The target was an Ig-like C2-type domain of human immunoglobulin superfamily member 10, with the sequence: PRITNRPPRSIVTRTGAAFQLHCVALGVPKPEITWEMPDHSLLSTASKERTHGSEQLHLQGTLVIQNPQTSDSGIYKCTAKNPLGSDYAATYIQVI

The starting design was a 68-residue minibinder with the sequence: HLRRRIRRIIERYVRIYMREEIREIVEEELEKAGIEPSEEMIEEQVEELIQEQVEPLFMIVLLELAMQ

Backbone model:
């Protein structure tokens, strides 16, 4: 699989300013998108539960953070995976 | 009305600018699966992936509009 809409390498944002990270991938079979947050928790498009605190993972692979705090700063990692392989993208978020 | 227009614009963009990349993905994944693809099979999978790219791009646009 290949990530065709990648998150930026890094972002600086303000507390309370909602932001979103896009990770869209194509593959045969259709890849699963997994986001790992800085606290190492995981959200996946294959899971029924796609919410963690104020983070919500949409089925298309977009991670939305509604109310970021400075503690939400860190590295967010997107992995696209199917049985035939994987692709990977990471972004660093600094909340100020 | 506006939503259908946005979706058509996105689909046209994907068909014009991403078709070659999508075909490369299809050919690569079928080869990894050990399948010798016919042109018809490739074209069917390309069409499916075009729609799979269109849908998330459309949802991204809607999300960005809603967050303004």
């Amino acid at each position: 699989p290949r990530i065709t809409n990648r998150p930026p390498r890094s972002i600086v944002t303000r507390t309370g300013a909602a932001f979103q990270l896009h990770c869209v991938a194509l593959g045969v079979p259709k890849p699963e998108i997994t986001w790992e947050m800085p606290d190492h928790s995981l959200l996946s498009t294959a899971s029924k539960e796609r919410t963690h605190g104020s983070e919500q993972l949409h089925l298309q692979g977009t991670l939305v953070i509604q109310n970021p705090q400075t503690s939400d700063s860190g590295i967010y990692k997107c992995t696209a995976k199917n049985p035939l392989g994987s692709d990977y993208a990471a972004t660093y978020i600094q909340v100020i | 009305h506006l939503r259908r227009r946005i979706r058509r614009i996105i689909e046209r963009y994907v068909r014009i600018y991403m078709r070659e990349e999508i075909r490369e993905i299809v050919e690569e994944e079928l080869e990894k699966a050990g399948i010798e693809p016919s042109e018809e099979m490739i074209e069917e999978q390309v069409e499916e992936l075009i729609q799979e790219q269109v849908e998330p791009l459309f949802m991204i646009v809607l999300l960005e509009l809603a967050m303004q």

The site ran across several target strands and their adjoining loops. The binder's first helix placed glutamates around target R2, rested I22 and I25 on target L26, and reached the loops bearing target V28 and L84. Its second helix extended from target L26 and T4, past V24, to a more polar patch around target H22, H58 and T62. All structures and outcomes were computed rather than measured, each effect being judged by comparing predicted interfaces.

The first mutant, E21F, ranked lower than the starting design. Binder E21, in the first helix, had formed a salt bridge with target R2, which an uncharged aromatic ring cannot reproduce. The lost charge pairing was a plausible cause, although the mutant could not be placed reliably on the target.

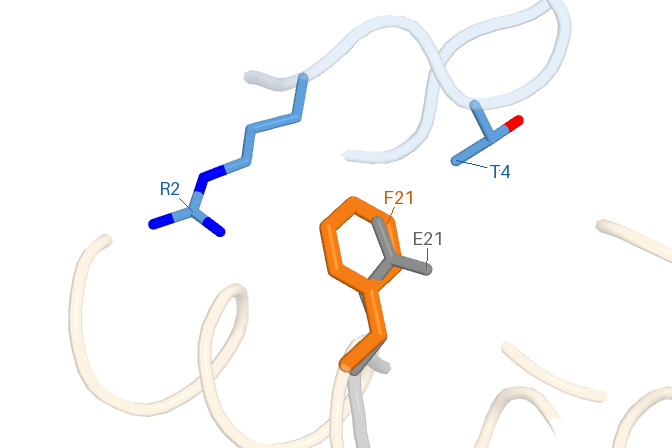
E21F is shown near target R2 and T4, with the old side chain in gray, the new one in orange and target residues in blue. Only one of the repeated predictions is pictured each time, with dashes for its possible hydrogen bonds; the discussion ignores those that don't recur across predictions.

Q53R, in the second helix, was predicted to be severely damaging. The glutamine had hydrogen-bonded to target T4 while lying against target L26. No dependable pose emerged for the arginine mutant, but a longer, positively charged side chain may have been hard to accommodate in the middle of the interface.

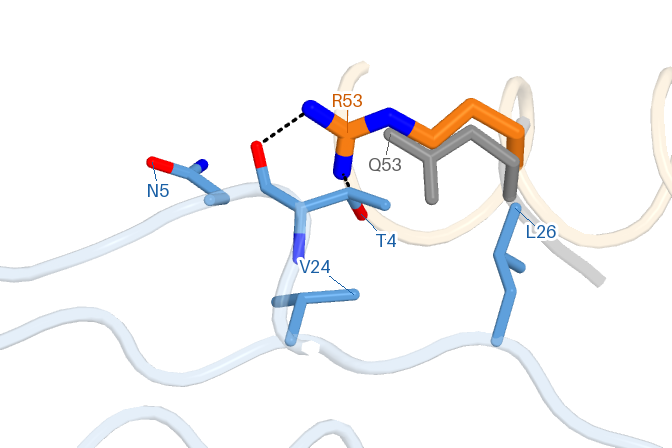
Q53R is shown with target T4, N5, V24 and L26.

With L63T, computed binding stayed about the same. Near the end of the second helix, the leucine had packed against target H58 and T62, whereas threonine lay against target Q20 and hydrogen-bonded to it. The new polar contact perhaps offset the lost packing. The edit was not kept.

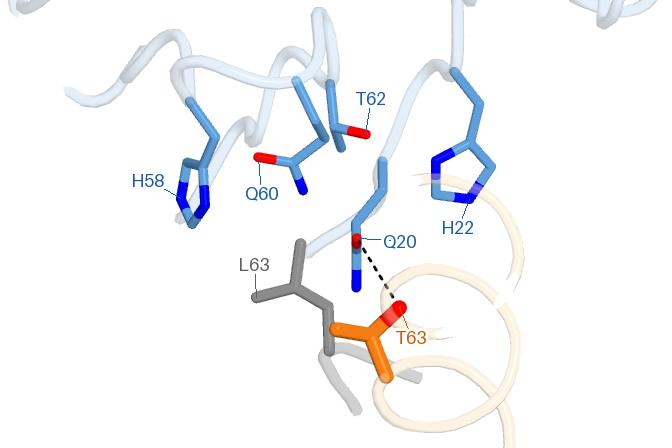
L63T is shown among target Q20, H22, H58, Q60 and T62.

Predicted affinity fell when I25F and M67Y were introduced together. Binder I25 had sat against target R2 and L26, and binder M67, at the far end of the interface, against target A18. Either aromatic ring might have been too bulky, but the modelled pose was uncertain and neither edit was tried alone. The starting design remained the best design so far.

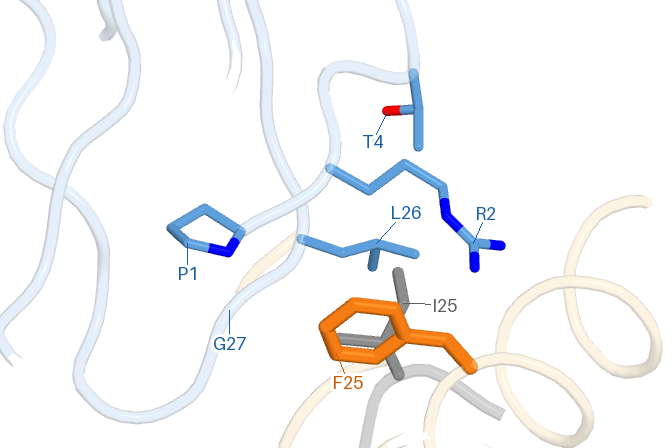
I25F is shown with target P1, R2, T4, L26 and G27.

The next mutant carried E29D in the first helix, and its computed binding went up sharply. Like the glutamate, the aspartate hydrogen-bonded to the backbone of target V28 and to target N82, and packed against target P1, V28 and L84, though it no longer lay against target G27. Elsewhere, binder E21 gained packing against target R2, and binder M67 against target F19. A carboxylate on a shorter, less flexible arm may have made the same hydrogen bonds at a lower cost, or let the helix settle closer to the loops. This mutant became the best design so far.

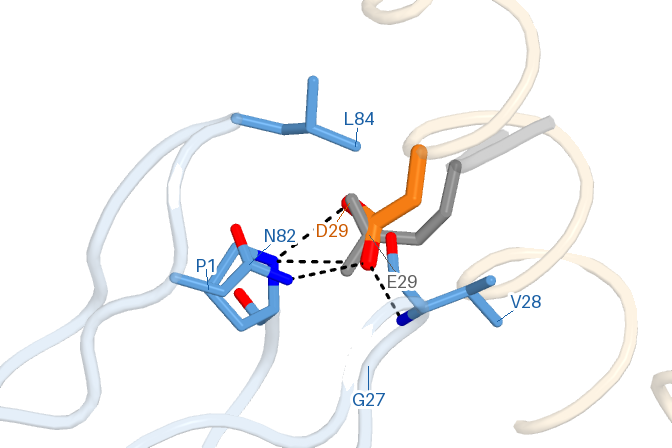
E29D is shown with target P1, G27, V28, N82 and L84.

On that background, D29I combined with Q45R ranked far lower and was discarded. The complex could not be modelled with confidence. An isoleucine side chain cannot make the hydrogen bonds that the aspartate had made to target V28 and N82, whereas binder Q45, in the second helix, had only grazed target V28. The edit at position 29 was therefore the likelier cause, although the added arginine could not be excluded.

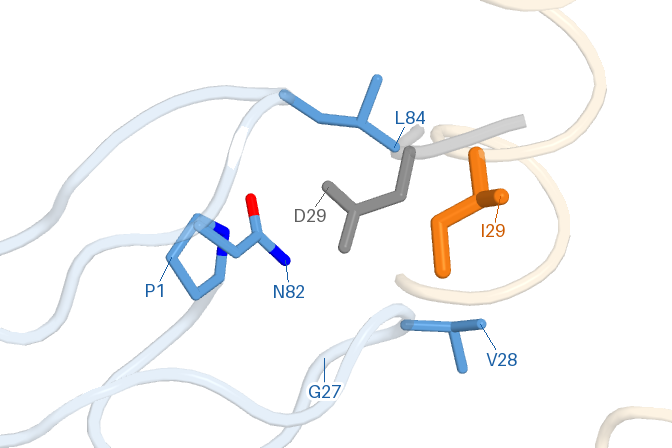
D29I is shown with target P1, G27, V28, N82 and L84.

Shortening another first-helix glutamate, in E24D, was predicted to be neutral. The glutamate's salt bridge to target R2 gave way to a marginal contact, and binder E21 also lost its salt bridge and packing with that arginine. The contacts did not explain why these losses cost so little. E24 was retained.

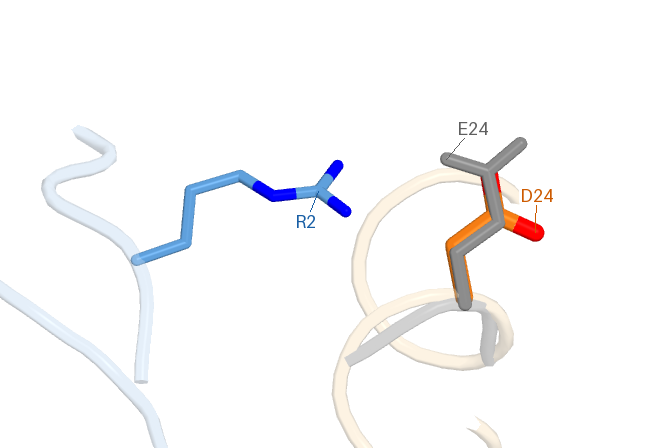
E24D is shown beside target R2.

Predicted affinity rose with P56T. Threonine occupied the same place as proline, against target V24 and Q60, and the new contacts appeared elsewhere along the second helix. Binder E52 packed against target K30 and formed a salt bridge with it, while binder L63 reached target Q20. Proline lacks a backbone amide hydrogen and tends to distort helices, so its removal may have let this helix lie more favorably along the target. The edit joined E29D in the best design so far.

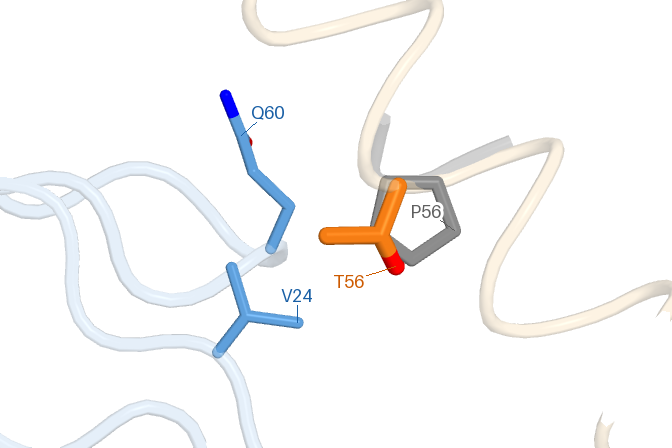
P56T is shown with target V24 and Q60.

One helical turn further on, I60S was predicted to be strongly deleterious. The binder's isoleucine had packed against target H22, but serine only brushed target Q20, H22 and T62. Binder E64 moved its hydrogen bond from target H22 to Q20, and binder L63 and M67 lost their packing against target Q20 and V64, respectively. This suggested that a sizeable nonpolar side chain against the histidine helped to seat the whole end of the helix.

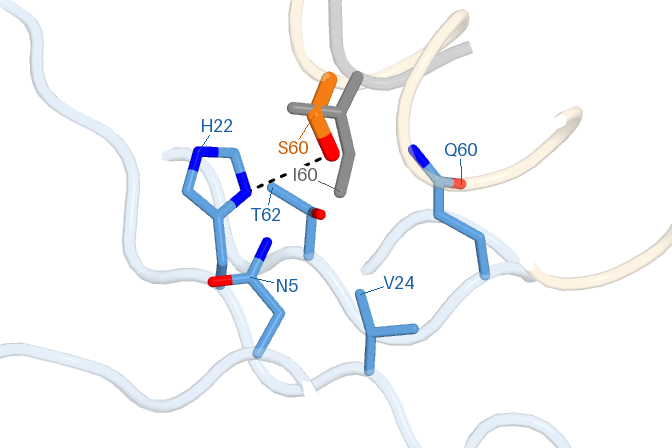
I60S is shown among target N5, H22, V24, Q60 and T62.

L2M left the ranking essentially unchanged and was not adopted. Neither leucine nor methionine made a persistent contact with the target from this position at the start of the first helix, which was consistent with the outcome.

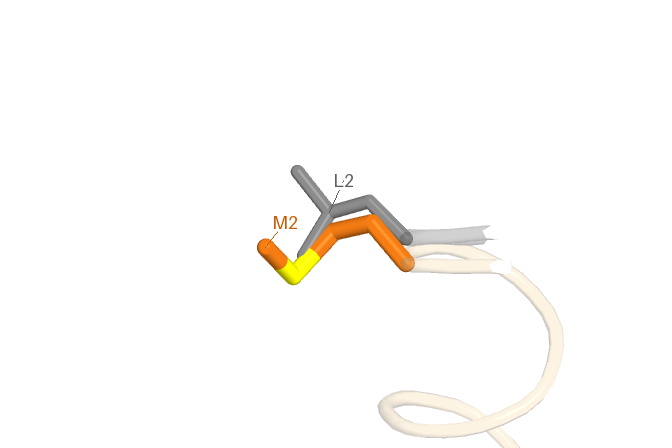
L2M is shown with no target residue close enough to be drawn.

The E52Q edit was predicted to be tolerated, with no gain, and was set aside. The binder's glutamate had packed against target L26 and K30 and paired with the lysine's charge, while the neutral glutamine scarcely reached either residue. The salt bridge thus appeared dispensable, making it an unlikely sole explanation for the earlier benefit of P56T.

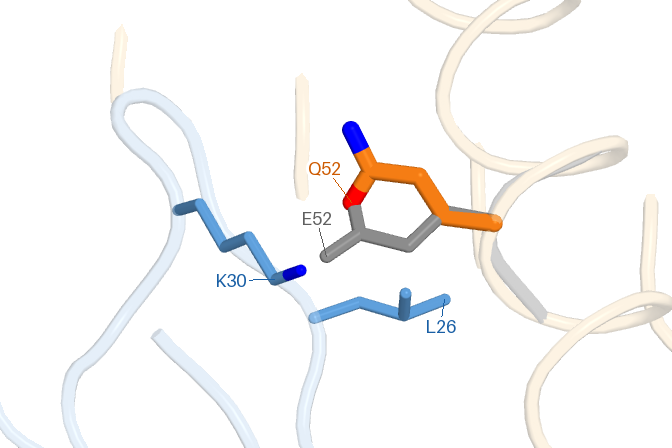
E52Q is shown with target L26 and K30.

Computed binding went down with I60V, though less steeply than with serine. Valine still packed against target H22, but binder L63 lost its packing against target Q20. The order of isoleucine, then valine, then serine suggested that this position depended on nonpolar bulk, with even one carbon making a difference. Isoleucine stayed in place.

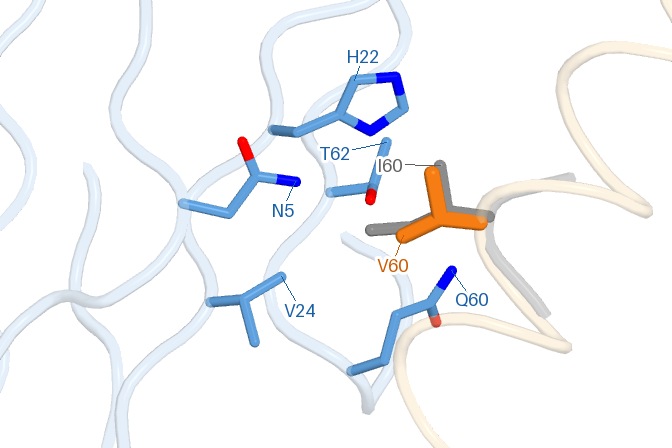
I60V is shown among target N5, H22, V24, Q60 and T62.

The pairing of T56A with M59Q was predicted to be advantageous. Alanine preserved the packing against target V24 and Q60, and binder Q59 settled against target Q60, which the methionine had only skimmed in the best design so far. The gain came despite binder E52 losing its packing and salt bridge with target K30, and binder L63 its packing with target Q20. Alanine's strong preference for helices may have helped, as may a polar glutamine facing a polar target residue, but the contributions could not be separated. Both edits were carried forward.

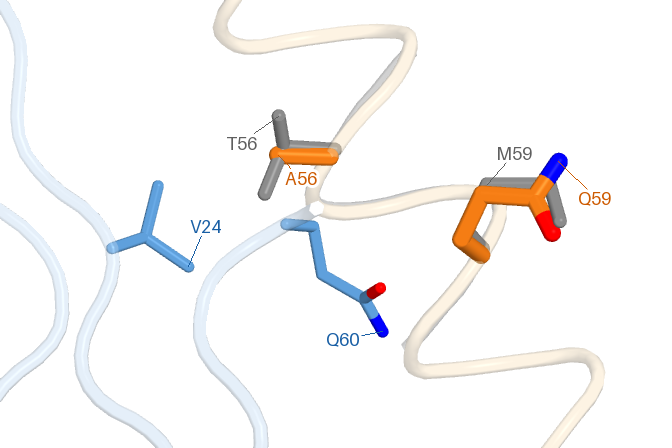
T56A and M59Q are shown with target V24 and Q60.

Against this new background, E36N made no appreciable difference to predicted affinity. The position lay in the loop joining the binder's helices, where neither side chain engaged the target steadily, and the glutamate was kept.

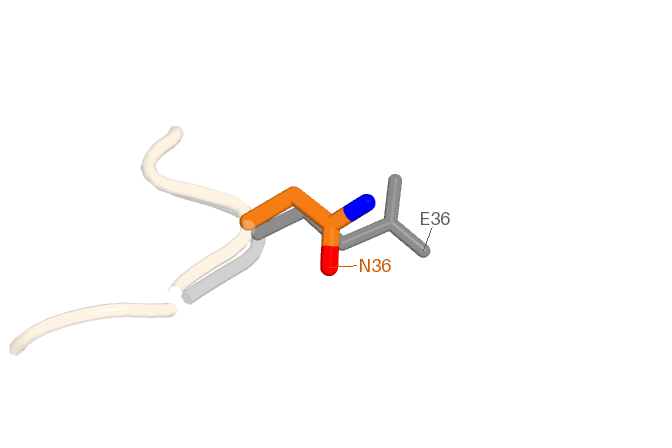
E36N is shown with no target residue near enough to be drawn.

E64N, near the end of the second helix, ranked about level with the best design so far. A hydrogen bond to target H22 was exchanged for one to target Q20. Binder Q53 gained a hydrogen bond to target N5, and packing against target Q60 passed from binder Q59 to binder I60. These exchanges apparently balanced, and the edit was not taken up.

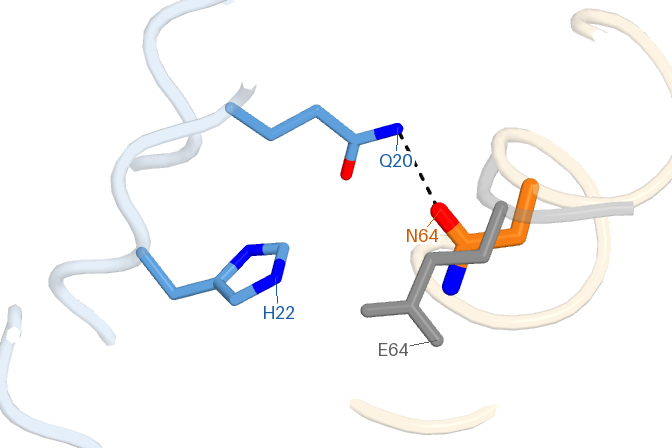
E64N is shown with target Q20 and H22.

At the same position, E64S was predicted to be neutral. Serine also hydrogen-bonded to target Q20 in place of H22, with the same rearrangements of binder Q53, Q59 and I60, and binder L63 regained its packing against target Q20. Polar side chains of different lengths seemed able to find a partner here, and E64 was left unchanged.

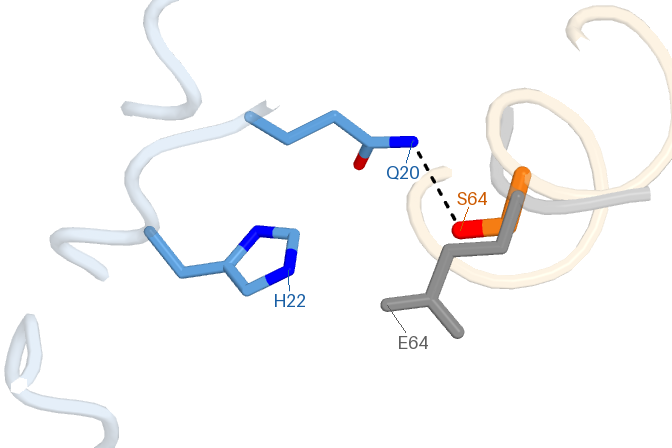
E64S is shown with target Q20 and H22.

The best design overall differed from the start by E29D, P56A and M59Q. It ranked far higher than the starting design, and its interface was predicted with confidence. Its sequence was: HLRRRIRRIIERYVRIYMREEIREIVEEDLEKAGIEPSEEMIEEQVEELIQEQVEALFQIVLLELAMQ

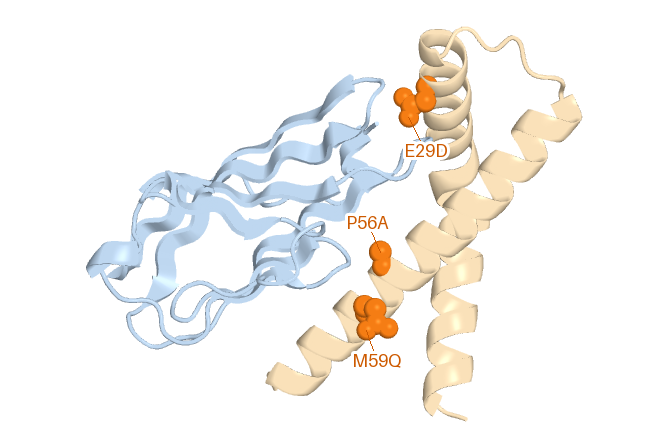
The whole final complex is shown with the target in pale blue, the binder in pale orange and the side chains that differ from the start as orange spheres.

Taken together, the predictions favored a binder with a short carboxylate at position 29, hydrogen-bonded to the backbone of target V28 and to target N82, and an isoleucine at position 60 against target H22. Between these, they favored glutamine at binder position 53, beside target T4 and L26, with aliphatic side chains at positions 22, 25 and 49 covering that leucine. Acidic residues suited the surroundings of target R2, although not every salt bridge there appeared necessary. Opposite target V24 and Q60, a small residue other than proline was preferred at binder position 56, the best combination tried being alanine there with glutamine at 59. Binder positions 2, 24, 36, 52, 63 and 64 accepted the replacements tried without benefit. The predictions argued against phenylalanine at 21, arginine at 53 and smaller side chains at 60. Less certainly, because the edits came in pairs, they also disfavored aromatic residues at 25 and 67, and isoleucine at 29 together with arginine at 45.